Client: The target is a Gluconate 2-dehydrogenase subunit 3 family protein from a Gammaproteobacteria bacterium, possibly just one domain of it.

Target sequence: MSDLIKSDNPFTEDELAAMRRVAGLMIPASEEFGVPGADDDAIFAAVALRCAEASDVLKAGIAAMESMAGERHDARYVELAADDAGKLAVDLQGARESFMRLLMSNIAQCYYLDDRVLEALDIEPRPPFPEGHEVEQGDWSLLDPVRSRDKFYRPV

Starting 68-residue minibinder: SPLDFIKRIFFNIADFAGFPDDFKEELRELFEELEEKSDDFSPEELREIFEEASEAMDDYMLESRRKR

Folding the sequences together gives this model.
């Protein structure tokens, strides 16, 4: 498990465990689709690598998360039931927006790039040629529902 | 189906991240529209849907805070 995480990573084992708990709660494994969760060894190693670029923000956020877990439940974050851990993470987003935003964004991005996830979606790698013109008669209008939804793009 | 899988992931993220009910209803409506049109999604179209929806979710997470 930790063998995939570089020895010079800035996070302690306890910090990694807390981050991994968030990953597994955010994107659990699915037997229905035959895919791992974001707490998979390889996916989470990529998450930890990306999070290392903002280690100060992540470490401060993890410390706040563990303090809140101790105050509310007299426990470490990884010891919380899934519902309690989820509610704590939601509350922490208001107080530690940079931390939770970075962590969840890195988790999502690493999950979406994993080969097993892409295979379950039947998604091929990007074409090797810049021949995007051949797909212009493809049904790009299928993306209009996503692109036209203001609620995805207007939080304020 | 691949679209069902994408839908499951996005709703898990929205539930975990505490997205508002009206945002989650917009996601539901989006996937209903995509499902009505989905019979012939190519792998490239599925990838674009995945990328666009993922970017929208990331942008919402980045902008949903009250930071100025």
């Amino acid at each position: 498990m930790s063998d995939l995480i570089k020895s010079d990573n800035p996070f302690t084992e306890d910090e990694l465990a807390a981050m991994r708990r968030v990953a597994g709660l955010m994107i659990p494994a699915s037997e229905e689709f035959g895919v791992p969760g974001a707490d998979d060894d390889a996916i989470f190693a990529a998450v930890a690598l990306r999070c290392a670029e903002a280690s100060d923000v992540l470490k401060a956020g993890i410390a706040a998360m563990e303090s809140m877990a101790g105050e509310r439940h007299d426990a470490r974050y990884v010891e919380l039931a899934a519902d309690d851990a989820g509610k704590l993470a939601v509350d922490l987003q208001g107080a530690r927006e940079s931390f939770m935003r970075l962590l969840m964004s890195n988790i999502a991005q690493c999950y979406y790039l994993d080969d097993r996830v892409l295979e379950a979606l039947d998604i091929e790698p990007r074409p090797p040629f810049p021949e995007g013109h051949e797909v212009e008669q493809g049904d790009w209008s299928l993306l209009d529902p996503v692109r036209s939804r203001d609620k995805f793009y207007r939080p304020v | 189906s691949p679209l069902d899988f994408i839908k499951r992931i996005f709703f898990n993220i929205a539930d975990f991240a505490g997205f508002p009910d009206d945002f989650k209803e917009e996601l539901r409506e989006l996937f209903e529209e995509l499902e009505e049109k989905s019979d012939d999604f190519s792998p490239e179209e599925l990838r674009e849907i995945f990328e666009e929806a993922s970017e929208a979710m990331d942008d919402y997470m980045l902008e949903s805070r009250r930071k100025r």

How does the binder sit?

Consultant: The structures and the effects on binding are all computed estimates, untested by experiment. The binder uses three helices. The first lays F5, I9, I13 and F16 on a largely hydrophobic surface that includes target M26, F33, Y111 and L121. The second covers target P145, V146 and F152, with glutamates paired to target R149. The third runs past target L143, I123, Y112 and M104.

Client: What happens with A17N, E29Y and L62E?

Consultant: Binder A17 touches target M104 and makes a backbone hydrogen bond to target Q93. E29 pairs with target R149, and L62 has no steady partner. The mutant ranks about the same, so the starting design stays. In a shifted pose, N17 only grazes the target and Y29 loses the salt bridge, while E62 forms one with target R101. The gains and losses may cancel.

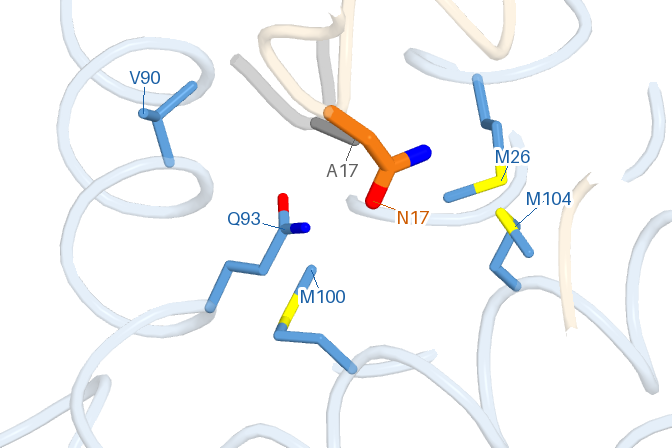
A17N near target Q93, M100 and M104, with the old side chain gray, the new one orange and target residues blue. The close-ups each come from a single predicted structure, whose polar contacts are dashed; the text follows the consensus of the predictions, so the two can differ.

Client: And E26R with L30S?

Consultant: Binder E26 pairs with target R149 and touches K151 and F152, while L30 rests on target P145, V146 and F152. The ranking hardly moves, and neither mutation is kept. The mutant's pose is too uncertain to interpret, so this is poor evidence that those contacts are dispensable.

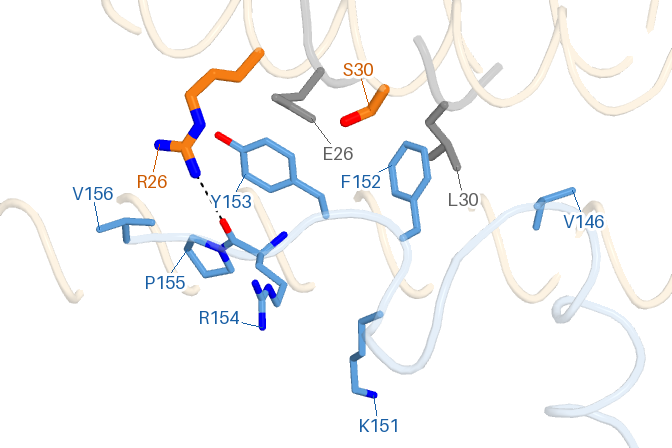
E26R and L30S near target V146, K151 and F152.

Client: What about F5L and N12S?

Consultant: Binder F5 sits against target F33, V35, V117 and L121; N12 just brushes target M26 and P28. Predicted binding is stronger, making this the best design so far. L5 keeps most of that patch, exchanging target V117 for A120, and S12 hydrogen-bonds to the backbone of target M26. A short polar side chain may fit that backbone well, though either mutation could be responsible.

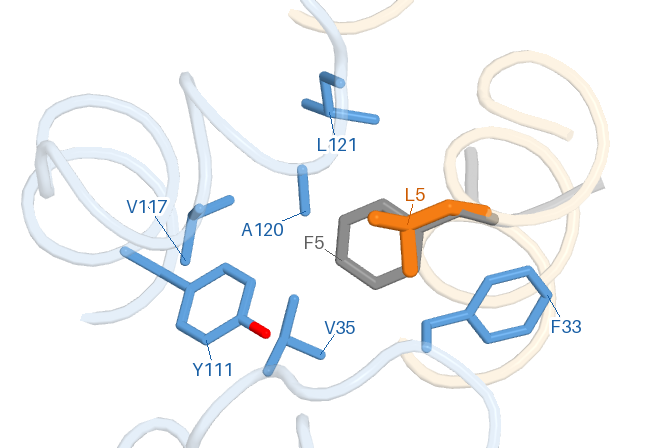
F5L beside target F33, V35, A120 and L121.

Client: How do K37L and R66I fare?

Consultant: Binder K37 hydrogen-bonds to the backbone of target S141, and R66 has no lasting contact. Predicted affinity is essentially unchanged, and both are dropped. Neither new residue engages the target, which suggests the lysine's bond is not essential.

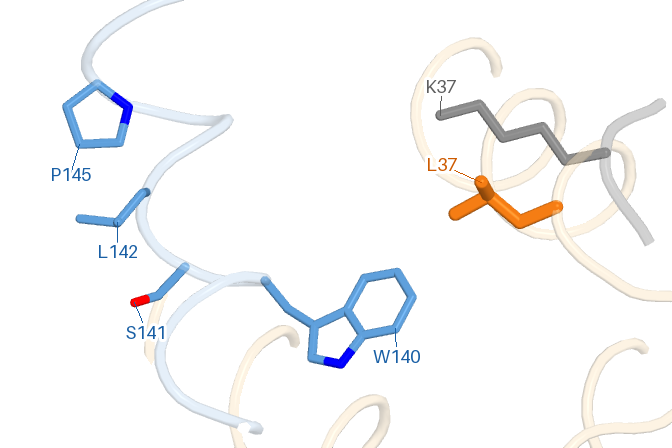
K37L near target S141, L142 and P145.

Client: What do M57V and Y60E do?

Consultant: Binder M57 has no steady partner, and Y60 only skims target F152. The pair is computed to be favorable and is carried forward. Neither new side chain holds the target, though binder F10 and I13 now reach target Y112. Any benefit seems indirect, and the contacts don't establish its cause.

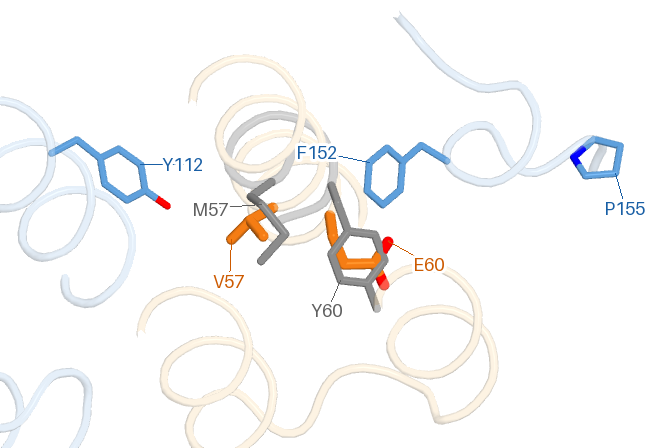
Y60E and M57V with target Y112, F152 and P155.

Client: Suppose we combine R8E, K24L and L62R?

Consultant: Binder R8 forms a salt bridge with target E32 and leans on F33; K24 and L62 make no regular contact. This ranks level with the best design so far and is set aside. E8 still touches target F33 and hydrogen-bonds to S30, perhaps offsetting its like charge near E32. L24 stays free, and R62 barely reaches target R101.

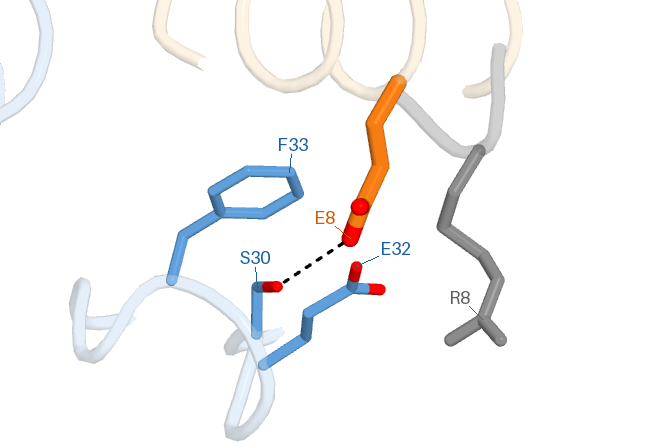
R8E beside target S30, E32 and F33.

Client: And R47K alone?

Consultant: Binder R47 lies against target I123. Predicted binding holds steady, so arginine stays. Lysine keeps that contact and sits near the positive target R126. The two long basic side chains probably pack similarly.

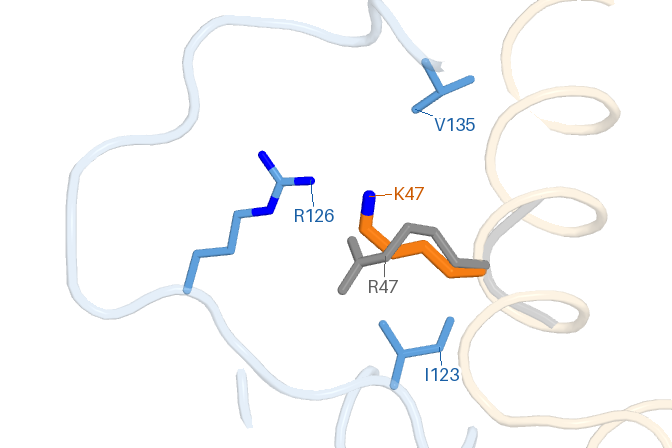
R47K near target I123 and R126, with the old binder overlaid on the new pose.

Client: What comes of A17L, L62R and S64R?

Consultant: Binder A17 still touches target M104 and bonds to Q93 through its backbone, while L62 and S64 have no stable partners. Predicted affinity rises, and all three enter the best design so far. L17 retains the backbone bond and packs against target Q93 and M100. R64 also hydrogen-bonds to target Q93, and R62 lies along target R101 despite their like charges. Fuller coverage around Q93 may help, but the pose shifts too, so no single mutation can take the credit.

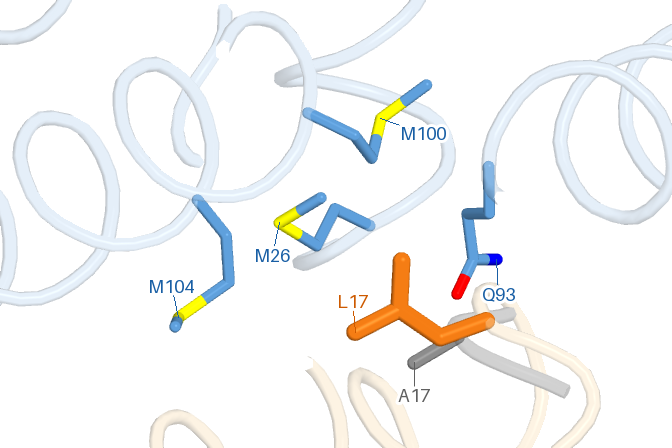
A17L among target M26, Q93, M100 and M104.

Client: What about D58E?

Consultant: In the current pose, binder D58 makes a salt bridge with target R101. The mutant ranks better, and E58 is kept. In place of the bridge, it packs against target R101 and M104 and hydrogen-bonds to S105. This mutation acts alone, and the likely explanation is reach: one extra methylene adds packing surface and brings the carboxylate to the serine.

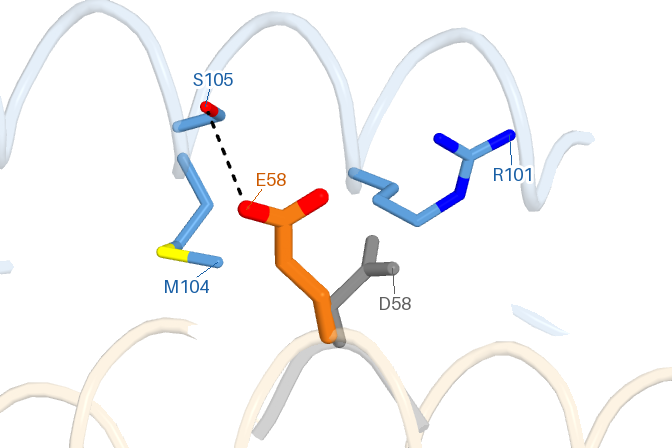
D58E beside target R101, M104 and S105.

Client: How about I49L and R62K?

Consultant: Binder I49 touches target L143, and R62 lies along target R101. The pair is computed to be about neutral and is not adopted. L49 has only a faint hold on L143, and K62 behaves like the arginine. Binder E58 loses its bond to target S105, so that bond alone may not explain the glutamate's advantage.

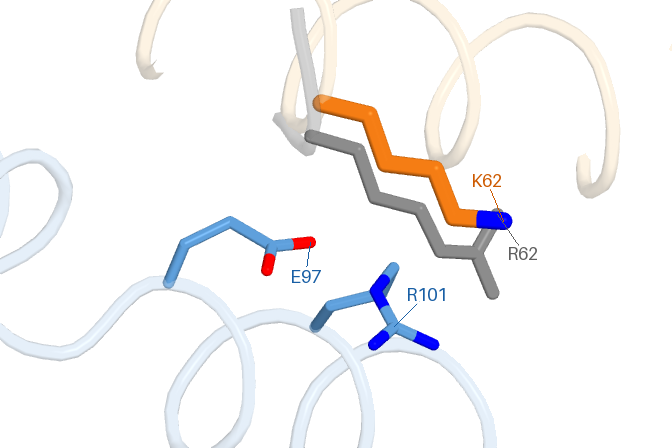
R62K near target E97 and R101.

Client: And R8P, E55S and E58A together?

Consultant: Binder R8 now bonds to the backbone of target P28 and A29 and touches S30 and F33. E55 is free, while E58 meets target R101, M104 and S105. Predicted binding is far weaker, and the mutant is discarded. No reliable pose emerges. Proline could disrupt the first helix, and alanine lacks glutamate's reach, but these effects can't be separated.

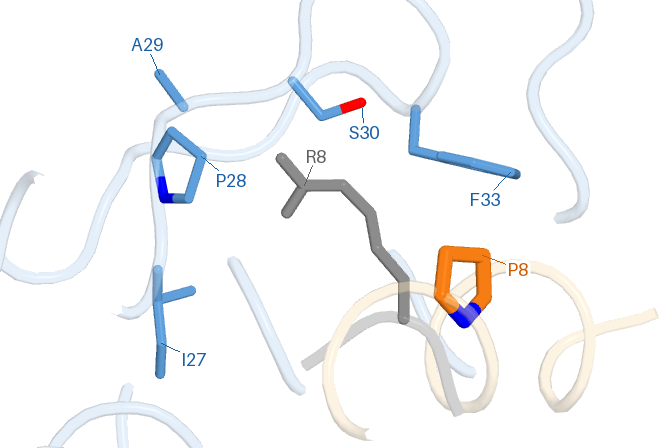
R8P near target P28, A29, S30 and F33.

Client: What happens with R8E, S54L and R68Q?

Consultant: Binder R8 holds that same target loop, S54 barely meets target M104 and A108, and R68 has no steady contact. The combination is computed to be favorable and becomes the best design so far. L54 packs against target M104 and Q109, Q68 touches target G94, and E8 again bonds to target S30 near E32. Leucine filling space that serine left open is a plausible reason, especially as R8E came in an earlier neutral mutant, but nothing isolates it.

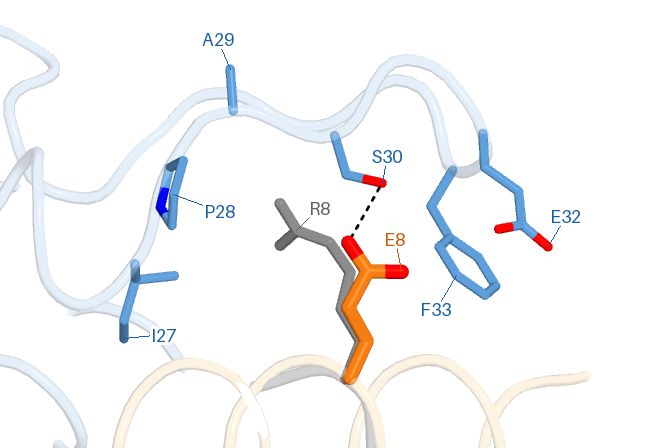
R8E beside target S30, E32 and F33.

Client: Does S42T change anything?

Consultant: Binder S42 sits in a loop without a regular target partner. Predicted affinity stays level, and serine remains. Threonine finds no partner either, so its added methyl probably has nothing to pack against.

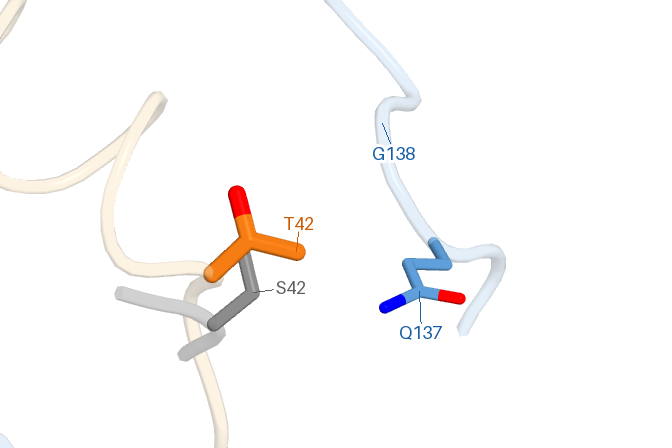
S42T with target Q137 and G138.

Client: What of E25K, R47K and K67R?

Consultant: Binder E25 and K67 are unengaged, while R47 now packs on target Y112 and bonds to it through the backbone. The mutant ranks about equally, and none is kept. K47 preserves both interactions, as might be expected of a similar side chain on the same backbone. K25 and R67 remain unengaged.

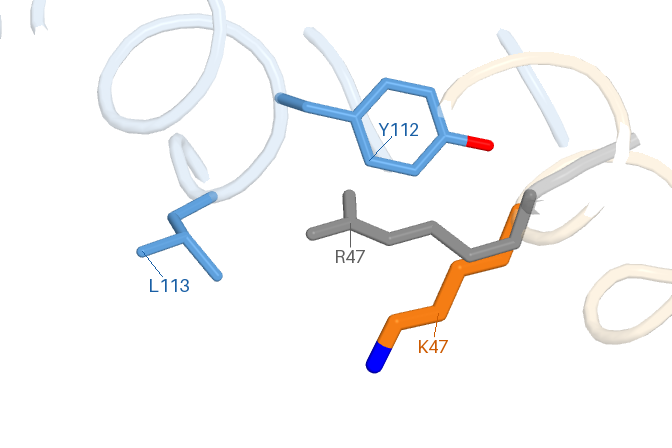
R47K beside target Y112 and L113.

Client: And E55Q?

Consultant: Binder E55 makes no lasting target contact. Predicted binding is much the same, so glutamate stays. Glutamine makes none either, suggesting that this charge matters little to the interface.

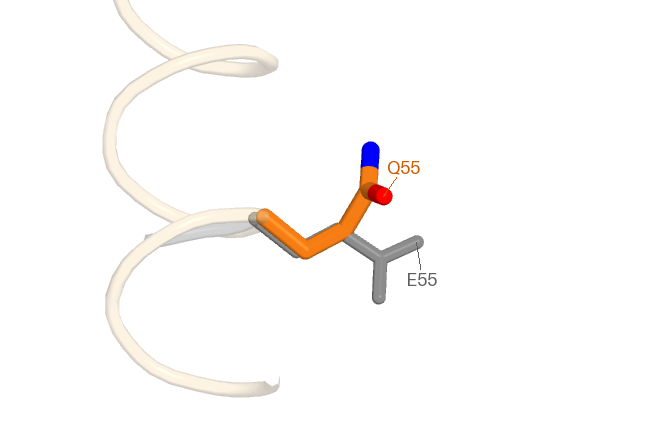
E55Q, with no target residue close enough to draw.

Client: How do F23I, K37T and E52M turn out?

Consultant: Binder F23 touches target F152, and E52 touches target V146. K37 bonds to the backbone of target S141 and lies over L142 and P145. Predicted affinity falls sharply, and the mutant is dropped. I23 still meets target F152, T37 only grazes L142, and M52 moves to L143 and R147. Farther away, binder L17, L54 and V57 lose contacts. Since replacing K37 was tolerated earlier, a wider disturbance seems likelier than the loss of that lysine alone.

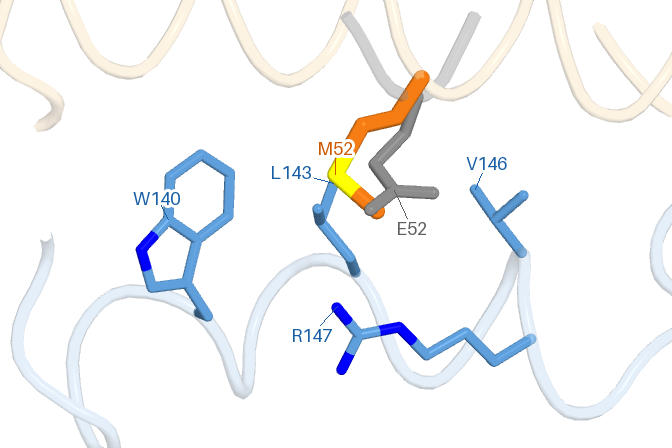
E52M near target L143, V146 and R147.

Client: What about I13Y, L17A and E33D?

Consultant: Binder I13 nestles against target M26, I27 and M104. L17 packs on target Q93 and M100, and E33 touches target P145 and pairs with R149. This mutant ranks far worse and is not kept. D33 preserves its contacts, but Y13 loses target I27, A17 keeps only the backbone bond to Q93, and binder L54 leaves target M104. Tyrosine may be too bulky here while alanine gives up packing, though their shares are unknown.

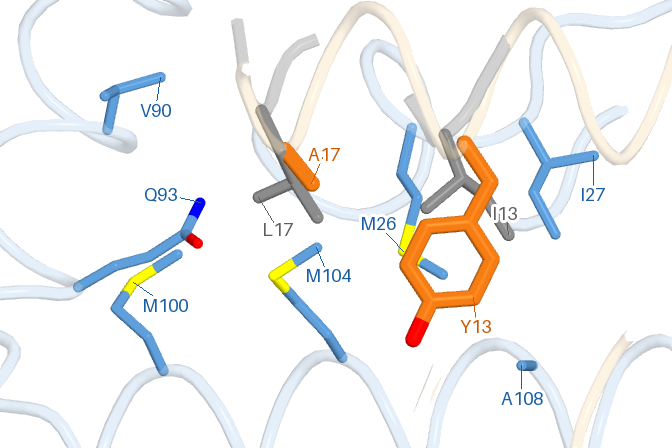
I13Y and L17A among target M26, I27, Q93, M100 and M104.

Client: And E63K?

Consultant: Binder E63 has no steady partner. The charge reversal is computed to be roughly neutral and is left out. K63 just brushes target F152 and R154, probably too lightly to matter.

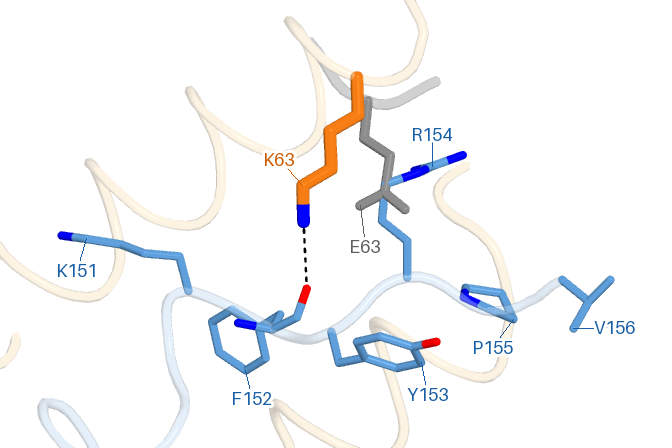
E63K near target F152 and R154.

Client: What do E26V and E45P do?

Consultant: Binder E26 pairs with target R149 and touches F152, and E45 rests on target L142. Predicted binding is weaker, so both are dropped. Neither replacement holds the target, the pose shifts, and binder R64 loses its bond to target Q93. The missing salt bridge or proline in the third helix could be responsible, although the earlier, uncertain E26R mutant showed no such drop.

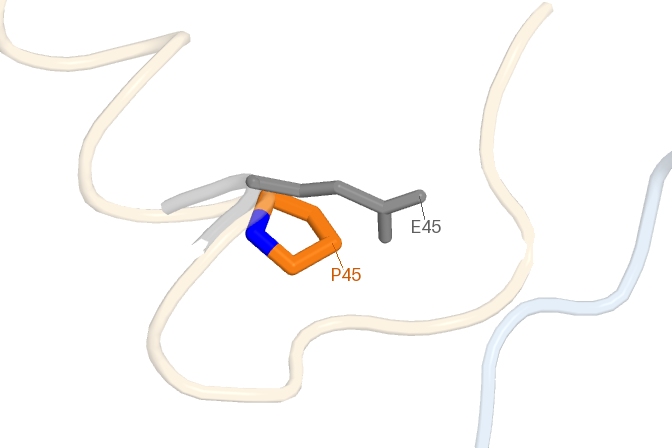
E45P, with the old binder overlaid on the new pose and no target residue close enough to draw.

Client: Which design comes out best overall?

Consultant: The one carrying F5L, R8E, N12S, A17L, S54L, M57V, D58E, Y60E, L62R, S64R and R68Q. It ranks far better than the start, with a confidently predicted interface.

Final sequence: SPLDLIKEIFFSIADFLGFPDDFKEELRELFEELEEKSDDFSPEELREIFEEALEAVEDEMRERRRKQ

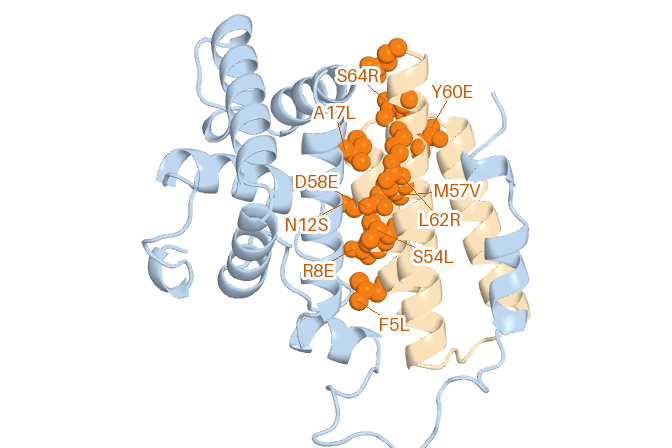
The final complex, with the target pale blue, the binder pale orange and side chains that differ from the start as orange spheres.

Client: So what does this target want from a binder?

Consultant: The predictions favor a hydrophobic first helix: binder L5 on target F33 and L121, I9 on Y111, I13 on M26 and I27, F16 on V22 and L25, and L17 on M100, with a small hydrogen-bonding S12 beside the backbone of M26. On the second helix, the best design keeps F23, L27 and L30 around target F152, and acids at 26, 29 and 33 facing target R149.

On the third helix, they favor side chains with reach: binder L54 toward target M104, E58 toward R101 and S105, and R64 toward Q93. Only E58 shows its benefit in isolation. Binder positions 42, 55 and 63 tolerate the changes tried, and 47 accepts either arginine or lysine.

The predictions argue against prolines in the helices, a bulky residue at 13 combined with a small one at 17, and changing 23, 37 and 52 together. Each of those warnings rests on mutants with several mutations.